# Mutating a minibinder against ribulose-phosphate 3-epimerase

Target, ribulose-phosphate 3-epimerase from Spirochaetales: MWFSKSSRNQAGDDIFSKIAPSIFACDFTDILNSIKKAEISGCKYLHLDIMDGHFVPNISFGPKISSEILDKTILLGDVHLMIENPLFFLDMFNHKNVQFITVHFESFVEEEKKLIDIIDKIHSLGKKAGVSIKPATDIKILIHYLELFDLVLVMTVEPGFSGQKMIEPALDKIDKLQDIRRSKSYSYMIEADGGINFENARSLIKRGADLLVMGSAFFK

Starting minibinder, 66 residues: SIREEIAEVLEEFESDGLVEELKGHKPLRILYNRMRSKLENGEPLPERFAKIAIKLFRRFRREVRQ

Co-folded model of the target and the binder:
């Protein structure tokens, strides 16, 4: 029987349970060690950035690689679909460890019936439904849909690019989402992605973020 | 069952004349049509989706019932 600080209590440093490392930022030539780092740190999620070169000007990886990564860990999948036709691909992201599937609201402007169809489909897969907004997207377009989602992802950088500094005006959306959630008794989680590091993470949590996507700052 | 609960909620909503009030609330109007379609056509109804819909319709009913 072993006695150690790691086996008793992680009191006082629980920030990692609120960090979802973005696997896209890891060293893909040594991906198992990157996964192990996230597990040992105490993370609950891996953030899976799915980019198709059309919705954003970058290509990342797809369902096969996502499933193989999730097969190698106890961590839950936090799938972020930055793709033009997310409804077509939903069935491919149904790995048992996937908990969230997030789509961008900008894909459904003037097609809100399709957005509700996607929420219905995500739930039929046994997953939680997320929505994301780009830095330039005003939170007002989302307000009437907030209660339909389990998670709202605030992008604090433009999606599809790496190494960006946080876009500070986008942080006001976190404040607004926290205020709305409290005043209306809504239950969505607030996620933030872009320019997050260990120096600013606790400030974002204080503003109301429940989950923080961290890329290169986590894996360095 | 969750299917029976959503059906009862929608019947109360309809009998109170609240369907017309949805014209000013596009997301809830779309959700109402989706739920009604699922019930009438025997489509699968995920429990979490149904619980969200029930909560939304009950809240709306309380807010406009006056």
């Amino acid at each position: 029987m072993w006695f150690s600080k790691s086996s008793r209590n992680q009191a006082g440093d629980d920030i990692f349970s609120k960090i979802a490392p973005s696997i896209f930022a890891c060293d893909f030539t040594d991906i198992l060690n990157s996964i192990k780092k996230a597990e040992i740190s105490g993370c609950k999620y891996l953030h899976l950035d799915i980019m198709d070169g059309h919705f954003v000007p970058n290509i990342s990886f797809g369902p096969k690689i996502s499933s193989e990564i999730l097969d190698k860990t106890i961590l839950l999948g936090d799938v972020h679909l930055m793709i033009e036709n997310p409804l077509f691909f939903l069935d491919m992201f149904n790995h048992k460890n996937v908990q969230f599937i997030t789509v961008h609201f900008e894909s459904f402007v003037e097609e809100e019936k399709k957005l509700i169809d996607i929420i219905d489909k995500i739930h039929s897969l046994g997953k939680k439904a997320g929505v994301s907004i780009k830095p330039a997207t005003d939170i007002k377009i989302l307000i009437h849909y907030l209660e339909l989602f389990d998670l709202v992802l605030v992008m604090t950088v433009e999606p599809g690019f790496s190494g960006q500094k946080m876009i500070e005006p986008a942080l006001d959306k976190i404040d607004k989402l926290q205020d709305i959630r409290r005043s209306k008794s809504y239950s969505y989680m607030i996620e933030a992605d872009g320019g997050i590091n260990f120096e600013n993470a606790r400030s974002l949590i204080k503003r109301g973020a429940d989950l923080l996507v961290m890329g290169s700052a986590f894996f360095k | 069952s969750i299917r029976e609960e959503i059906a009862e909620v929608l019947e109360e909503f309809e009998s109170d004349g609240l369907v017309e009030e949805l014209k000013g609330h596009k997301p809830l109007r779309i959700l109402y049509n989706r739920m009604r379609s699922k019930l009438e056509n025997g489509e699968p109804l995920p429990e979490r989706f149904a619980k969200i819909a029930i909560k939304l319709f009950r809240r709306f009913r309380r807010e406009v019932r006056q």

The site lay mainly on two helical stretches of the target, Glu112 to Ser124 and His144 to Leu148. It combined nonpolar residues (Ile116, Ile119, Leu148) with acidic ones (Glu112, Asp117, Asp120, Glu147). The binder met this surface with helices 3 and 4 and the loop between them.

All structures and effects described here were predicted by computation and assessed at the interface, not measured. Each design was made from the best one so far, called the template.

## K51R

Binder Lys51, in helix 4, had no steady contact with the target. With arginine in its place, predicted binding remained about the same, and the template was kept. Arg51 also found no steady partner, which probably explains the indifference.

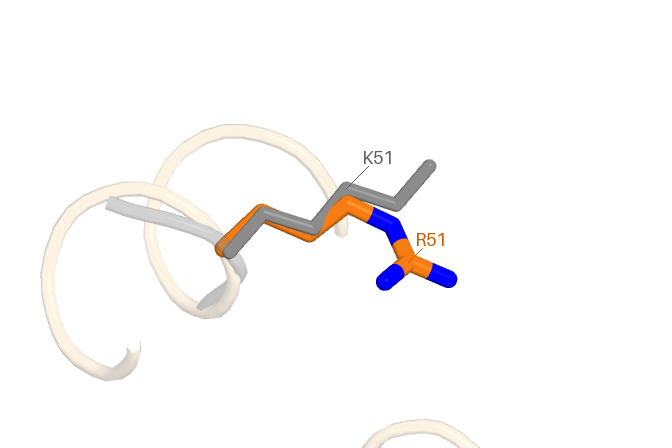
K51R, with the old side chain gray and the new one orange; target residues, otherwise blue, are too distant to be drawn. Only one of the repeated predictions is pictured each time, with dashes for its possible hydrogen bonds; the text follows the consensus of the predictions, so the two can differ.

## R34K

Binder Arg34, in helix 3, formed salt bridges with target Asp117 and Asp120. Following R34K, the target was predicted to be bound better, and this design became the template. Lys34 kept the bridges and also rested against Asp120. Its smaller charged group may fit more comfortably beside these carboxylates.

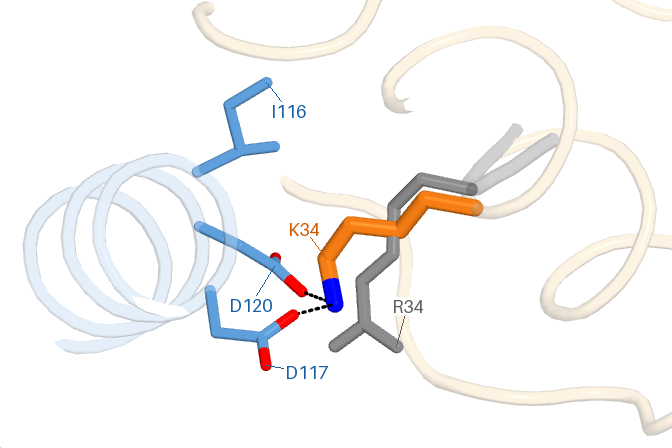
R34K beside target Ile116, Asp117 and Asp120.

## K34E

The new binder Lys34, paired with target Asp117 and Asp120, was next changed to glutamate. For this variant, the modelled interface bound far worse, and lysine was retained. No reliable pose emerged. Both basic residues had formed salt bridges here, whereas a carboxylate would presumably be repelled by the aspartates.

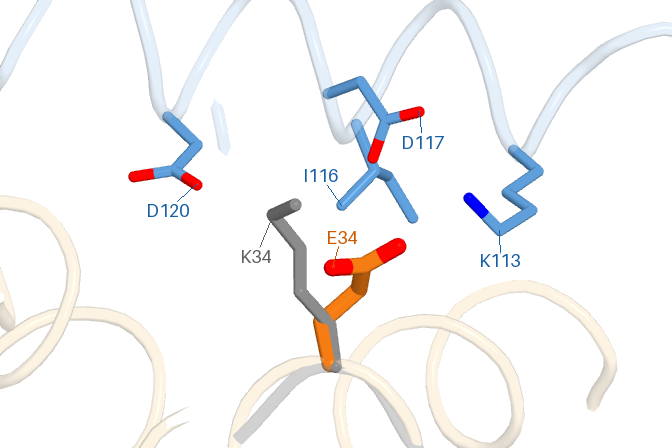
K34E laid onto the template's pose, with target Lys113, Ile116, Asp117 and Asp120.

## P27A

Binder Pro27, in helix 3, lay against target His144 and Tyr145. Changing it to alanine was a large loss for predicted binding, and the mutation was dropped. The binder adopted a different pose, with Ala27 touching target Ile119. A lone methyl group may offer too little surface to hold this part of the helix against the aromatic rings.

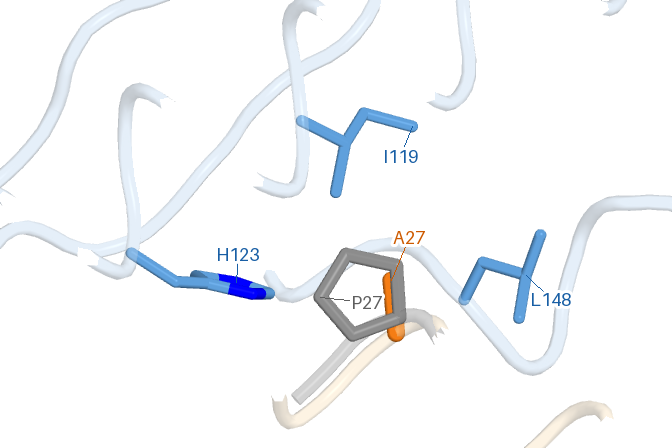
P27A, with the old binder laid onto the new pose near target Ile119, His123 and Leu148.

## P46N

Binder Pro46, in the loop between helices 3 and 4, contacted target His123 and Ser124. With asparagine there, predicted binding deteriorated relative to the template, so proline stayed.

Asn46 touched His123 and hydrogen-bonded to its backbone, but lost Ser124. Binder His25 gained contact with target His144. Binder Arg48 gained a hydrogen bond to target His123 and eased away from the like charge of Lys128, while losing its packing against Asp150. These mixed changes do not clearly explain the result, although a larger, polar side chain may sit poorly here.

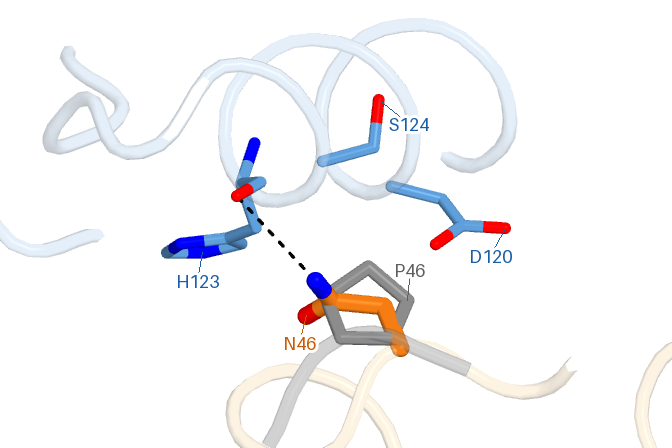
P46N beside target Asp120, His123 and Ser124.

## K38R

Binder Lys38, in helix 3, formed a salt bridge with target Asp120. Following K38R, the target was predicted to be bound far worse than by the template, which was kept. The variant could not be placed with confidence. Since the charge was conserved, the broader guanidinium group may have been hard to accommodate where binder Lys34 also met Asp120.

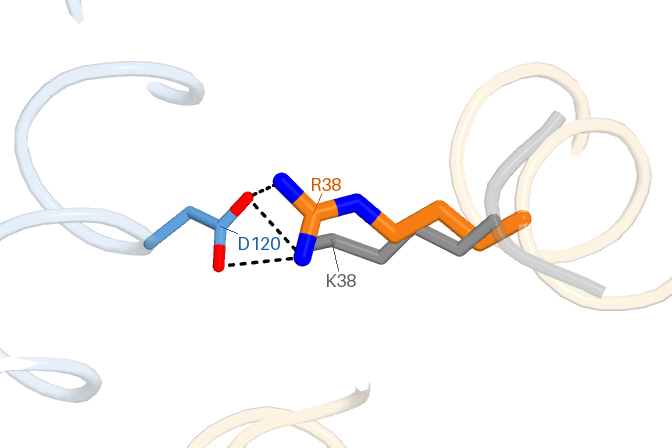
K38R beside target Asp120.

## I52N

Binder Ile52, in helix 4, made a nonpolar contact with target Leu148. For the I52N variant, the modelled interface bound better, and the mutation joined R34K in the template.

Asn52 still touched Leu148 and added a hydrogen bond to its backbone. Elsewhere, binder His25 came against target His144, and the backbone of binder Phe49 hydrogen-bonded to target His123. The amide probably helped by satisfying a main-chain polar group without giving up the packing.

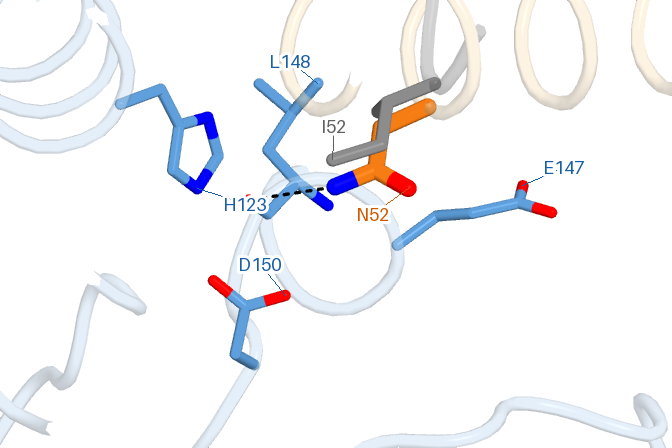
I52N among target His123, Glu147, Leu148 and Asp150.

## L31I

Binder Leu31, in helix 3, only grazed target Ile116 and Leu148. Exchanging it for isoleucine was essentially neutral for predicted binding, and the template kept leucine. Ile31 made fuller contact with both residues. Any benefit may have been offset by the lower helix propensity of a β-branched side chain.

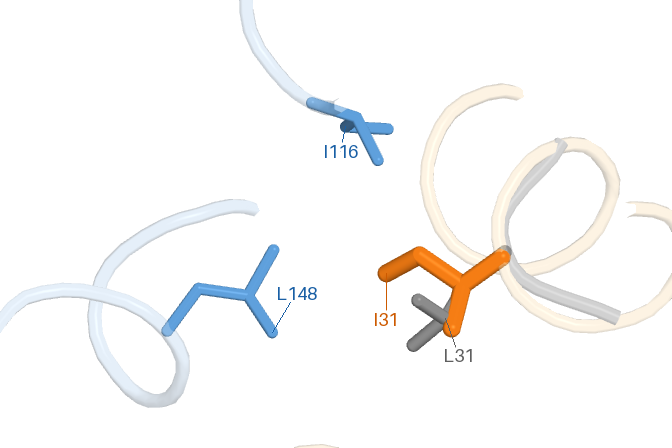
L31I beside target Ile116 and Leu148.

## K55R

Binder Lys55, in helix 4, leaned against target Glu147. With arginine substituted, predicted binding was about unchanged relative to the template, and the mutation was not carried forward. Arg55 kept the contact and added a salt bridge to Glu147. Binder Arg59 already paired with that carboxylate, so another partner perhaps had little to add.

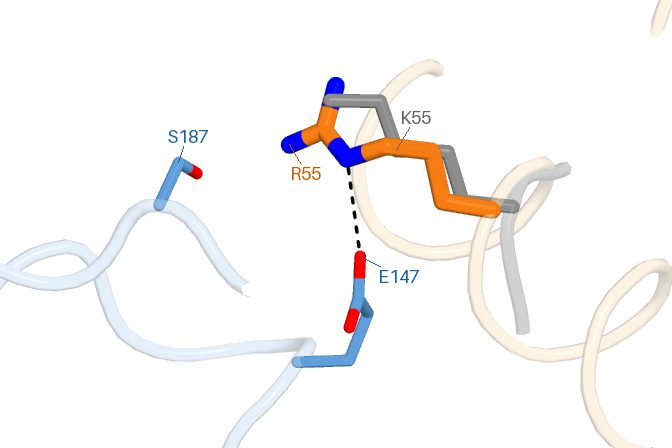
K55R near target Glu147 and Ser187.

## P46E

Binder Pro46, still against target His123 and Ser124, was changed to glutamate. Following this mutation, the target was expected to be bound far worse, and the template stood. The prediction gave no dependable pose. The long, charged side chain may have crowded the loop contact, and repulsion from target Asp120 could have contributed.

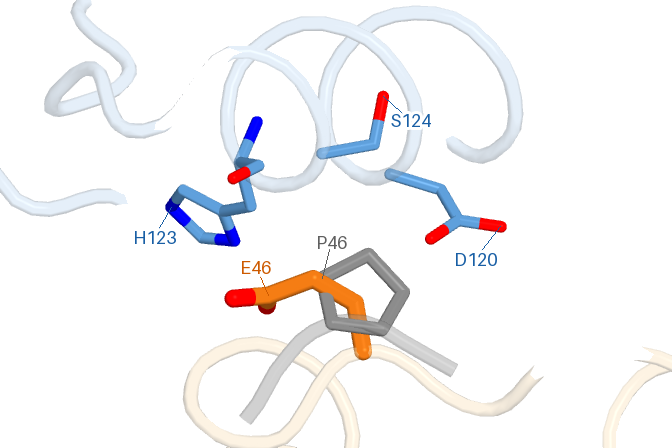
P46E near target Asp120, His123 and Ser124.

## R59W

Binder Arg59, in helix 4, formed a salt bridge with target Glu147, hydrogen-bonded to the backbone of Lys184 and lay against Tyr186. For the R59W variant, the modelled interface bound far worse, so arginine was retained.

Trp59 merely touched target Lys184, and binder Glu63 lost its salt bridge to that residue. A neutral, rigid indole apparently could not replace arginine's combination of charge, reach and hydrogen bonding.

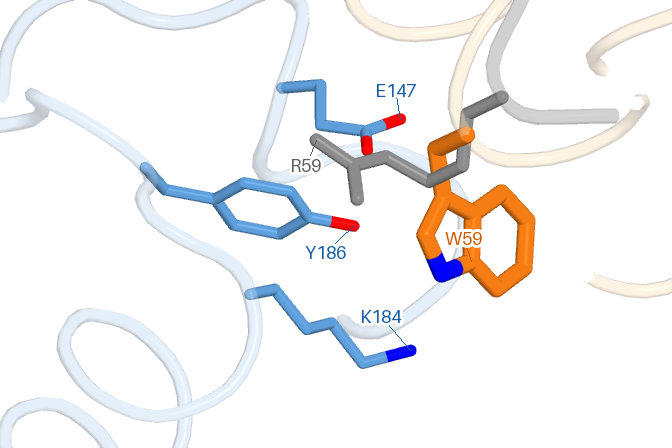
R59W among target Glu147, Lys184 and Tyr186.

## F49S

Binder Phe49, in helix 4, nestled among target Ile116, Ile119, Asp120 and His123, with its backbone hydrogen-bonded to His123. Replacing it with serine was a large loss for predicted binding, and the design was discarded. No trustworthy pose was found. Removing the ring probably emptied the hydrophobic center of the interface, which a small, polar side chain could not fill.

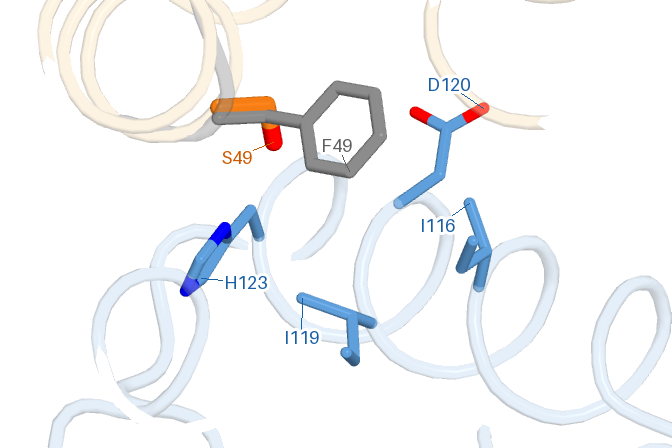
F49S laid onto the template's pose, with target Ile116, Ile119, Asp120 and His123.

## K55H

Binder Lys55, in contact with target Glu147, was changed to histidine. Relative to the template, predicted binding deteriorated, and lysine stayed. His55 scarcely reached Glu147. Because lysine and arginine had performed alike, the position seems to favor a long, positive side chain over a shorter, largely neutral one.

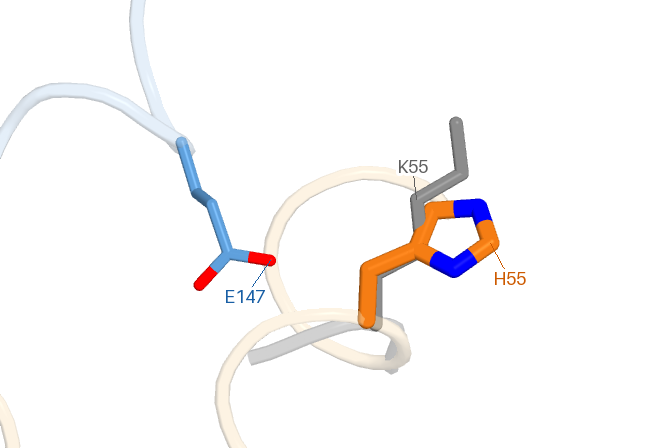
K55H beside target Glu147.

## P46K

Lysine replaced binder Pro46 at its contact with target His123 and Ser124. Following P46K, the target was predicted to be bound far worse than by the template, which was again kept. The binder's placement was uncertain. Since glutamate had also fared badly, the likelier problem was length or the burial of a charge, whatever its sign.

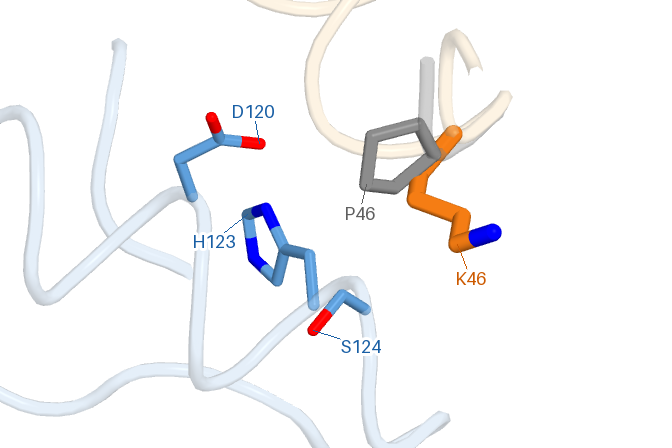
P46K near target Asp120, His123 and Ser124.

## P46A

Alanine replaced binder Pro46 at the same contact with target His123 and Ser124. For this variant, the modelled interface bound better, and it became the template. Ala46 touched the same residues, so the contacts alone do not explain the gain. Taken with the asparagine, glutamate and lysine results, it suggests a tight space suited to a small, nonpolar residue.

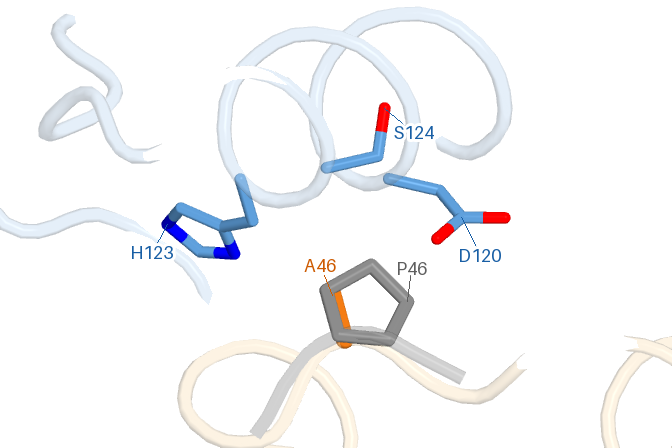
P46A beside target Asp120, His123 and Ser124.

## P27V

Binder Pro27, against target His144 and Tyr145, was changed to valine. This was a gain for predicted binding, and it was carried forward.

Val27 kept these contacts, although binder His25 lost its packing and a hydrogen bond with target His144. Valine, like proline and unlike alanine, has three side-chain carbons. The position therefore appears to need nonpolar bulk more than the proline ring itself.

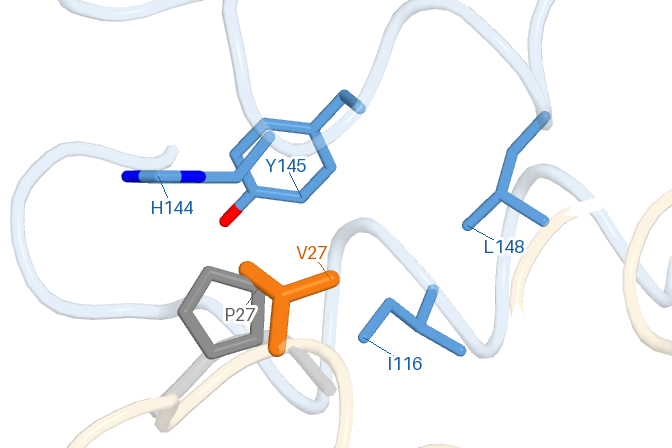
P27V among target Ile116, His144, Tyr145 and Leu148.

## P27V/R34K/P46A/I52N

The best design overall combined the four retained mutations: SIREEIAEVLEEFESDGLVEELKGHKVLRILYNKMRSKLENGEPLAERFAKNAIKLFRRFRREVRQ

Its predicted binding was far better than that of the starting design, and its interface was modelled with confidence.

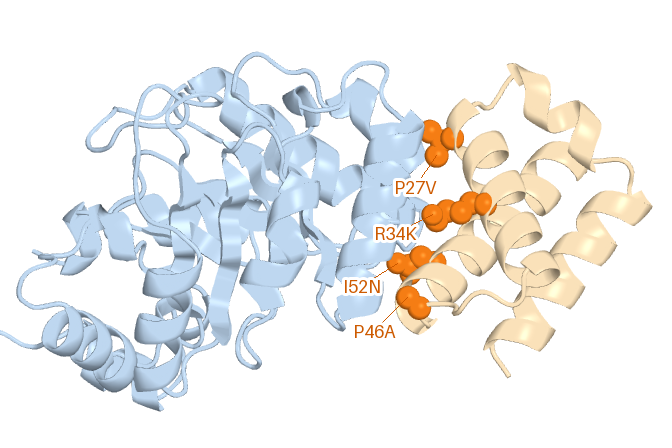
The final complex, with the target pale blue, the binder pale orange and the side chains of P27V/R34K/P46A/I52N as orange spheres.

## What the target wants from a binder

The predictions favor a nonpolar center, with binder Phe49 against target Ile116, Ile119 and His123. Binder Ile30 and Leu56 add packing, though neither was varied. Nearby, the preferred binder residues are valine at 27 against target His144 and Tyr145, alanine at 46 against His123 and Ser124, and asparagine at 52 to reach the backbone of Leu148.

Around this center, they favor positive side chains facing the target's acids: binder Lys34 at Asp117 and Asp120, Lys38 at Asp120, and Arg59 with either lysine or arginine at 55 near Glu147. Lysine and arginine were not always interchangeable, since lysine did better at both 34 and 38.

The binder changes to avoid, by these predictions, are an acid at 34, arginine at 38, alanine at 27, serine at 49, larger polar or charged residues at 46, histidine at 55 and tryptophan at 59. Extra contacts alone, as at 31 and 55, did not ensure better predicted binding.